# Designing a nanobody against a TusA-related sulfurtransferase

The target was a TusA-related sulfurtransferase from Streptomyces, or possibly one domain of it. The site spanned several strands, nearby loops and a helical surface.

Target sequence: MSAEPHADRAVHALIDAGGEPWSRVRPLLERRCQELPAASLIELHSSDPQVCEAVPGWCAGRGGVVTAHEERDGAALFWIRTPSARSEES

Starting nanobody, numbered sequentially along the chain: EVQLVESGGGLVEAGGSLRLSCVASGLTFSKYSMAWFRQVPGQEREFVSHISISGLWAYYADSVKGRFTISRDNAKNAMYLQMNELKPDDTAVYYCAAIESLTQLSIRPGGPLFWGQGTQVTVSS

The predicted pose of the binder on its target:
């Protein structure tokens, strides 16, 4: 952790959703995309089929990007880059 | 009442190995991701390792990568930390922690939902 950084530094956030339904996961992802520094990486784990089906479409509609996706034994790992809300000095 | 009980700590020579265990009761173990932290007196707790709810993904602090292996056995409500190639700098009280689903993993103390009481690991030079 840097000694004197602004909150501008991109972070790696790990969220393990387990089997939680999309209705609980979606609001959390929306909040994190708005709160985390620009270009941060959300690592999301889920074993719920509805979540796994919904995440790519949700990202496309929100401006976030699924940069990688893995599946093992019915569980998925998504790597989601948050929108560049602060990429411009405006 | 949730309880996390660590065991397996002790005194070991540098280069040796120990296996820590954490047994959980009073929670649905398979709904929690699990972590190990360690603490030297006078310092904040330091993240060591994390294992996902599924058990399929594991994470390690850089200082222990390649030497420590985290695992879990949901049938036994247990999590383990295999510690190889131990160094004097690994001396600490080791705590297991349980993290409820949807909780963003915090590397700092106070992030995990439940804590164990700790087990001492001492590595002699």
């Amino acid at each position: 952790m840097s000694a004197e950084p602004h909150a501008d530094r991109a972070v790696h956030a790990l969220i393990d959703a387990g089997g939680e339904p999309w209705s609980r996961v979606r609001p959390l992802l929306e909040r994190r995309c708005q709160e985390l520094p620009a270009a941060s990486l959300i690592e999301l784990h889920s074993s719920d089929p509805q979540v796994c089906e919904a995440v790519p479409g949700w990202c496309a509609g929100r401006g976030g990007v699924v940069t990688a996706h893995e599946e093992r034994d019915g569980a998925a790992l998504f790597w989601i880059r948050t929108p560049s809300a602060r990429s411009e000095e405006s | 009442e949730v309880q996390l009980v660590e065991s397996g700590g002790g005194l070991v020579e540098a280069g040796g190995s120990l296996r820590l265990s954490c047994v959980a009761s009073g929670l649905t173990f398979s709904k929690y991701s699990m972590a190990w932290f360690r603490q030297v007196p006078g310092q904040e707790r330091e993240f060591v390792s994390h294992i996902s709810i599924s058990g399929l993904w594991a994470y390690y602090a850089d200082s222990v990568k390649g030497r420590f292996t985290i695992s879990r056995d949901n049938a036994k409500n247990a999590m383990y930390l295999q510690m190889n190639e131990l160094k004097p700098d690994d001396t600490a009280v080791y705590y297991c922690a349980a993290i409820e689903s949807l909780t963003q993993l915090s590397i700092r103390p106070g992030g995990p939902l439940f804590w164990g009481q700790g087990t001492q690991v001492t590595v002699s030079s």

Every structure and binding outcome described here was computed, not measured. Each mutant carried swaps in the nanobody and was compared with the working design, the best so far, which changed only where stated.

## 1. Arg108 to Gly

Arg108 in CDR3 had no lasting contact with the target. Replacing it with Gly was predicted to be damaging. Gly made none either, so the contacts left this result unexplained.

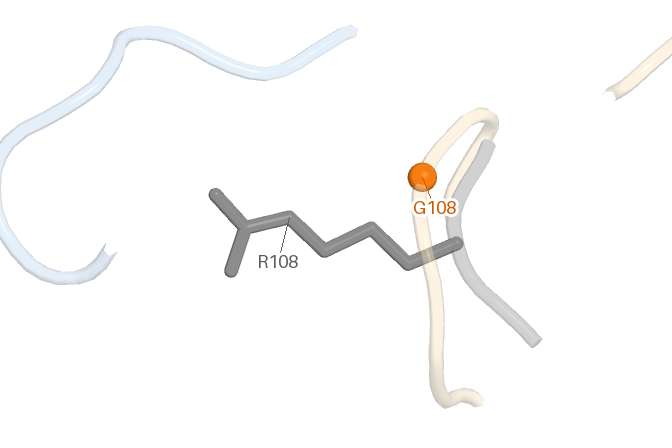
Arg108 to Gly, with the earlier binder overlaid on the new pose, the old side chain gray, the new orange, and no target residues (blue in other close-ups) near enough to draw. The close-ups each come from a single predicted structure, whose polar contacts are dashed; the text counts only contacts that most of the models share.

## 2. Ser54 to Gly

Ser54 in CDR2 only grazed target Ala75. The swap to Gly was predicted to be damaging. That touch disappeared, as did packing between binder Ile53 and target Gly18, perhaps because glycine loosened the loop.

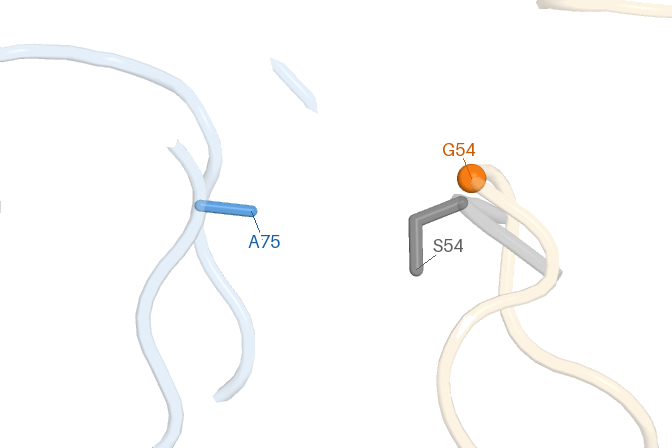
Ser54 to Gly beside target Ala75.

## 3. Leu56 to Val

Leu56 in CDR2 lay against target Arg72 and shared a backbone hydrogen bond with it. Val was predicted to be advantageous and entered the working design. It packed against target Arg72 and Ala75, while binder Trp57 gained target Glu70. The shorter side chain may have let the loop settle more snugly.

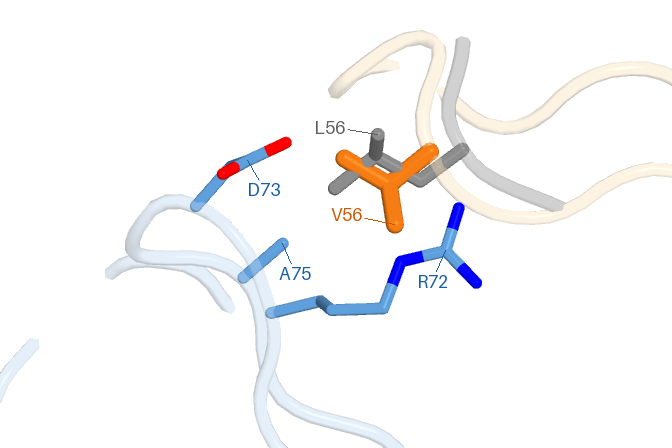
Leu56 to Val with target Arg72, Asp73 and Ala75.

## 4. Ser33 to Asp, Tyr59 to Phe and Leu105 to Phe

Ser33 in CDR1 brushed target Asp16. Tyr59 in CDR2 packed against and hydrogen-bonded to target Glu43 and His45, and Leu105 in CDR3 paired its backbone with target Leu14. Together, the swaps were predicted to be severely damaging. No reliable binding arrangement emerged. Charge repulsion at 33, the missing hydroxyl at 59 or crowding at 105 could have contributed, but none could be singled out.

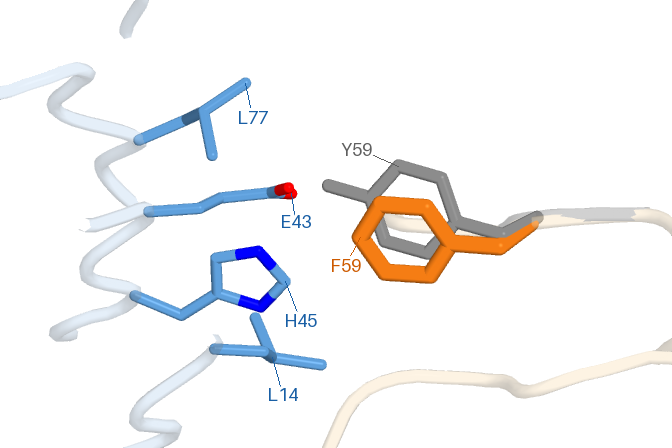
Tyr59 to Phe, overlaid on the earlier pose, with target Leu14, Glu43, His45 and Leu77.

## 5. Trp57 to Phe

Trp57 in CDR2 covered target His45, Glu70, Arg72, Ala75, Ala76 and Leu77. The change to Phe was predicted to be damaging. Phe kept these partners except His45, suggesting that the smaller ring could not span the patch.

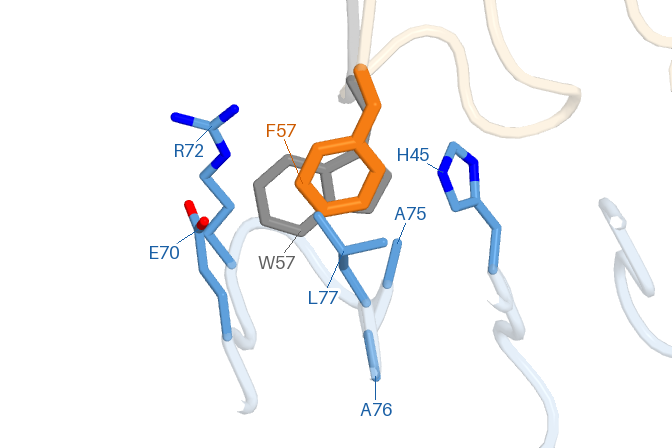
Trp57 to Phe with target His45, Glu70, Arg72 and Ala75 through Leu77.

## 6. Ile53 to Asn

Ile53 in CDR2 rested on target Asp16 and Gly18, with a backbone hydrogen bond to Asp16. Asn was predicted to be highly damaging. The complex could not be modelled with confidence. A polar amide was probably a poor substitute for nonpolar packing against this strand and loop.

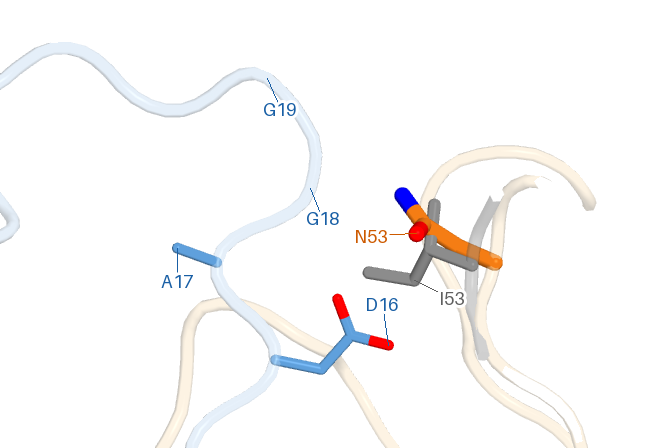
Ile53 to Asn, overlaid on the earlier pose, with target Asp16 through Gly19.

## 7. Leu105 to Ile

By this stage, Leu105 in CDR3 held target Leu14 only through a backbone-to-backbone hydrogen bond. The Ile mutant was predicted to be advantageous and became the working design. Ile retained the bond and also packed against Leu14. Branching near the backbone favors extended conformations, which plausibly suited pairing with a target strand.

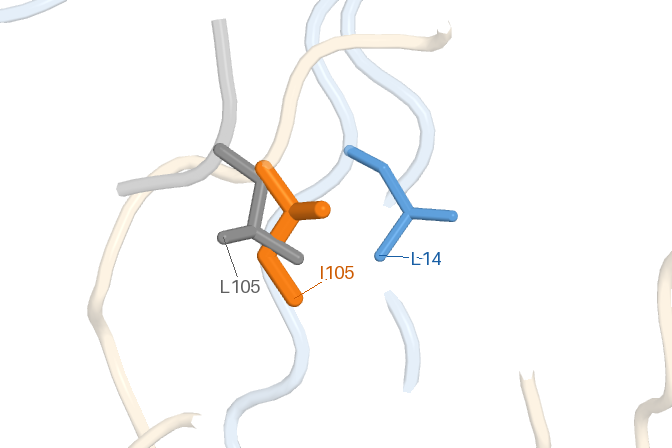
Leu105 to Ile beside target Leu14.

## 8. Ser52 to Ile, Val56 to Ile and Gln104 to Thr

In CDR2, Ser52 skimmed target Asp16 and His45. Val56 packed against target Arg72 and Ala75, here also showing a backbone hydrogen bond to Arg72. Gln104 in CDR3 leaned on target Ala13 and Ile15 and hydrogen-bonded to Arg32. The combination was predicted to be advantageous, and all three swaps joined the working design.

Ile52 packed against target Leu14, Asp16 and His45, and Ile56 against Arg72 and Asp73. Thr104 rested on target Ile15 and Arg32, preserving the hydrogen bond. Binder Trp57 lost its packing against target Glu70, and binder Tyr59 against target His45. Fuller coverage of the strands may have outweighed those losses, though this mutant alone could not apportion credit.

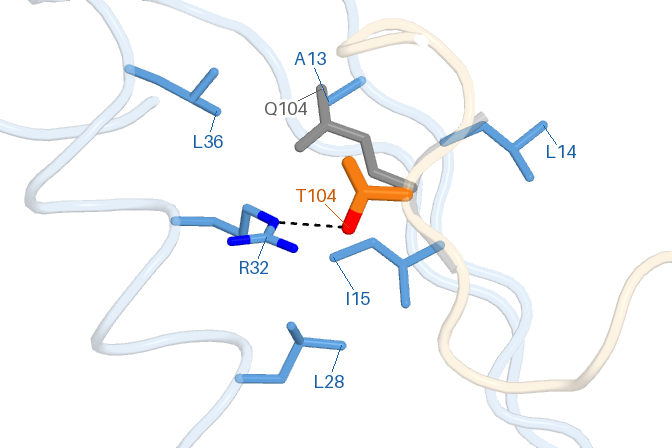
Gln104 to Thr with target Ala13, Leu14, Ile15, Leu28, Arg32 and Leu36.

## 9. Ser106 to Ile

Ser106 in CDR3 lightly touched target His12 and Ala13. Placing Ile there was predicted to be damaging. It packed against target Val11, and binder Ile107 reached target His12, so the added contacts did not account for the outcome.

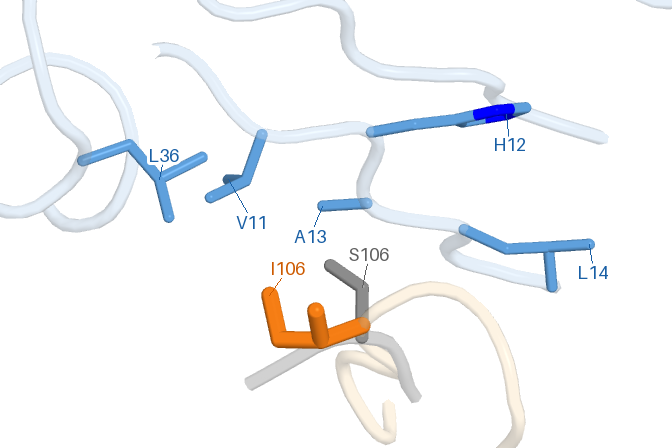
Ser106 to Ile with target Val11 through Leu14 and Leu36.

## 10. Thr104 to Pro

Thr104 in CDR3 sat against target Ile15 and Arg32, hydrogen-bonding to the latter. This swap was predicted to be damaging. Pro retained only the Arg32 packing. Unlike Gln and Thr, it had no polar side chain to accept a hydrogen bond from arginine, a likely cause along with the lost Ile15 contact.

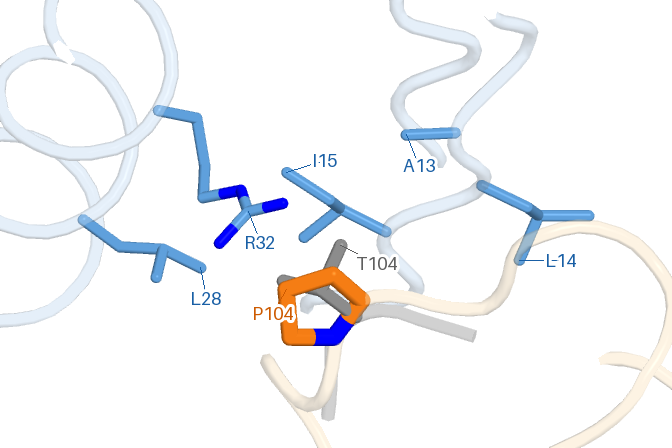
Thr104 to Pro with target Ala13, Leu14, Ile15, Leu28 and Arg32.

## 11. Ile56 to Trp

Ile56 in CDR2 contacted target Arg72 and Asp73. Trp in its place was predicted to be damaging. The ring lay on target Glu70, Arg72 and Ala75 and left Asp73. Taken with the earlier gain from Val, this suggested that compactness mattered more than reach here.

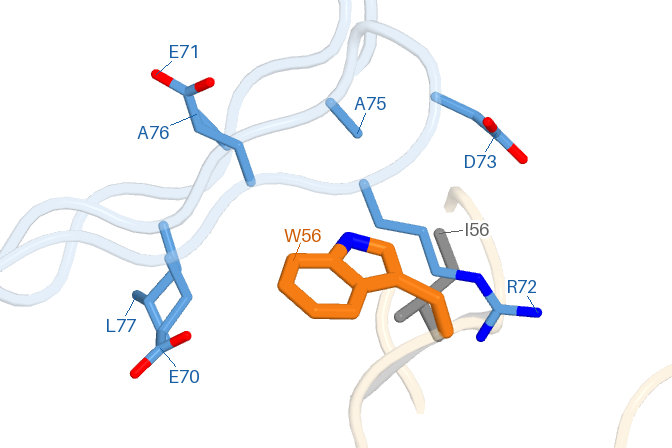
Ile56 to Trp with target Glu70 through Asp73 and Ala75 through Leu77.

## 12. Ile52 to Ser

Ile52 in CDR2 bridged target Leu14, Asp16 and His45. Restoring the original Ser was predicted to be damaging. Ser only grazed Asp16 and His45, although binder Ile56 gained target Ala75 and binder Tyr59 again packed against His45. This reversal isolated a contribution from Ile52, which probably filled space that Ser left open.

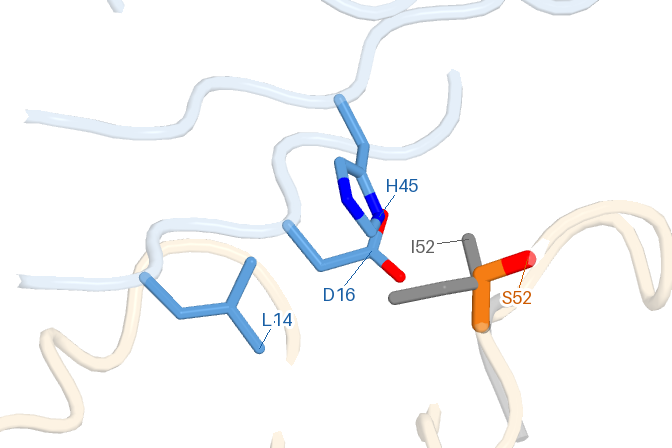
Ile52 to Ser with target Leu14, Asp16 and His45.

## 13. Ser33 to Lys

Ser33 in CDR1 made only glancing contact with target Asp16. The Lys mutant was predicted to be very damaging. Lys merely brushed target Leu14 and Asp16, forming no salt bridge. In CDR3, Ser101 lost its hydrogen bond to target Glu20, while Leu102 and Thr104 left target Arg24 and Ile15, respectively. The long side chain may have displaced that loop.

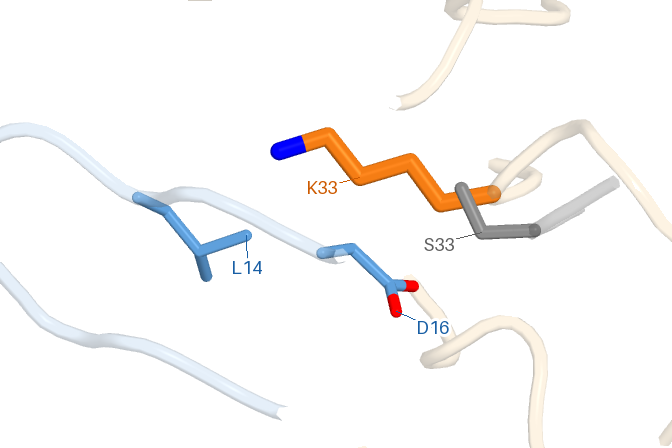
Ser33 to Lys with target Leu14 and Asp16.

## 14. Leu102 to Trp

Leu102 in CDR3 paired its backbone with target Asp16 and nestled among target Ala17, Glu20, Arg24 and Leu28. Trp was predicted to be strongly damaging. It packed against Glu20 and Leu28 and made a backbone hydrogen bond with target Arg32, but the Asp16 pairing vanished.

Binder Ser101 lost its bond to target Glu20, binder Thr104 shifted from target Ile15 to Ala13, and binder Ser33 gained a hydrogen bond to target Asp16. The ring was probably too bulky for CDR3 to stay seated.

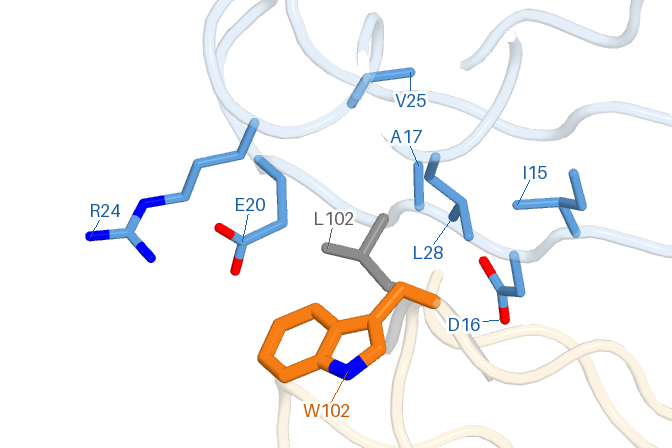
Leu102 to Trp with target Ile15, Asp16, Ala17, Glu20, Arg24, Val25 and Leu28.

## 15. Trp57 to Gln

Trp57 in CDR2 spread over target His45, Arg72, Ala75, Ala76 and Leu77. Exchanging it for Gln was predicted to be severely damaging. Gln packed only against His45 and hydrogen-bonded to Arg72, and binder Ile52 lost target Leu14. As with Phe, reduced coverage seemed responsible, and the polar bond did not compensate.

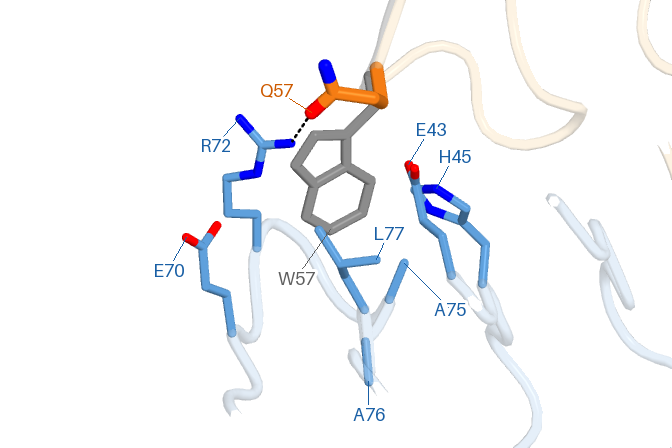
Trp57 to Gln with target Glu43, His45, Glu70, Arg72 and Ala75 through Leu77.

## 16. Leu102 to Ala

Leu102 in CDR3 sat between the target's Ala17–Glu20 loop and helical Arg24 and Leu28, its backbone bonded to target Asp16. Trimming it to Ala was predicted to be highly damaging. Ala only skimmed target Ile15, Asp16, Leu28 and Arg32, and the backbone pairing was lost. Binder Ser33, Ser101 and Thr104 changed contacts just as with Trp, suggesting that either too much or too little bulk unseated CDR3.

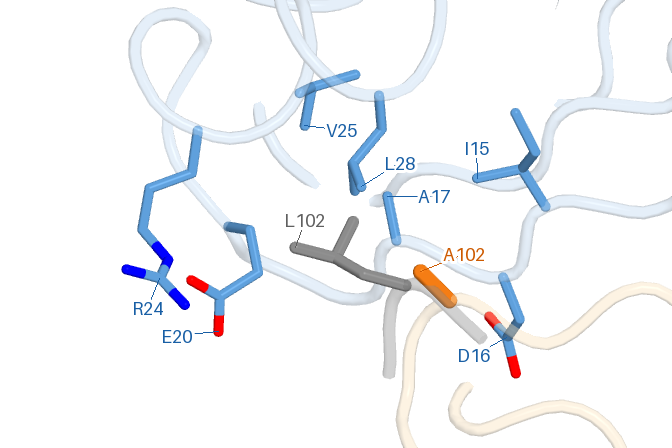
Leu102 to Ala with target Ile15, Asp16, Ala17, Glu20, Arg24, Val25 and Leu28.

## The final design and the target's preferences

The best design overall was mutant 8, carrying Ser52 to Ile, Leu56 to Ile, Gln104 to Thr and Leu105 to Ile. It was predicted to be far better than the start, with a confidently modelled interface.

Final sequence: EVQLVESGGGLVEAGGSLRLSCVASGLTFSKYSMAWFRQVPGQEREFVSHIIISGIWAYYADSVKGRFTISRDNAKNAMYLQMNELKPDDTAVYYCAAIESLTTISIRPGGPLFWGQGTQVTVSS

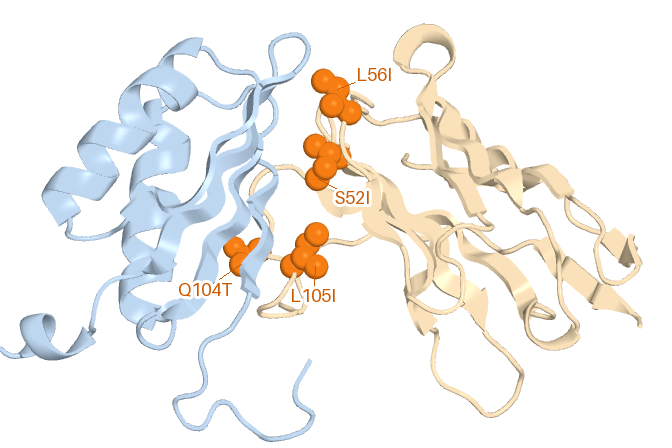
The final complex, with the target pale blue, the binder pale orange and side chains differing from the start as orange spheres.

In CDR2, the predictions favored Trp57 across the target's strands, nonpolar Ile52 and Ile53 around target Asp16, and compact Val or Ile at 56 beside target Arg72. Binder His50 packed against target Leu14, and binder Tyr59 hydrogen-bonded to target Glu43 and His45, though neither was tested alone.

In CDR3, they favored a leucine-sized side chain at 102 and Ile at 105, paired through the backbone with target Asp16 and Leu14, respectively. Binder position 104 appeared to need a hydrogen-bond partner for target Arg32, while binder Ser101 bonded to target Glu20 in the final model.

The predictions argued most strongly against resizing binder position 102, putting polar amides at 53 or 57, and placing Lys at 33. They also disfavored Gly at 54 or 108, Ser at 52, Trp at 56, Phe at 57, Pro at 104 and Ile at 106.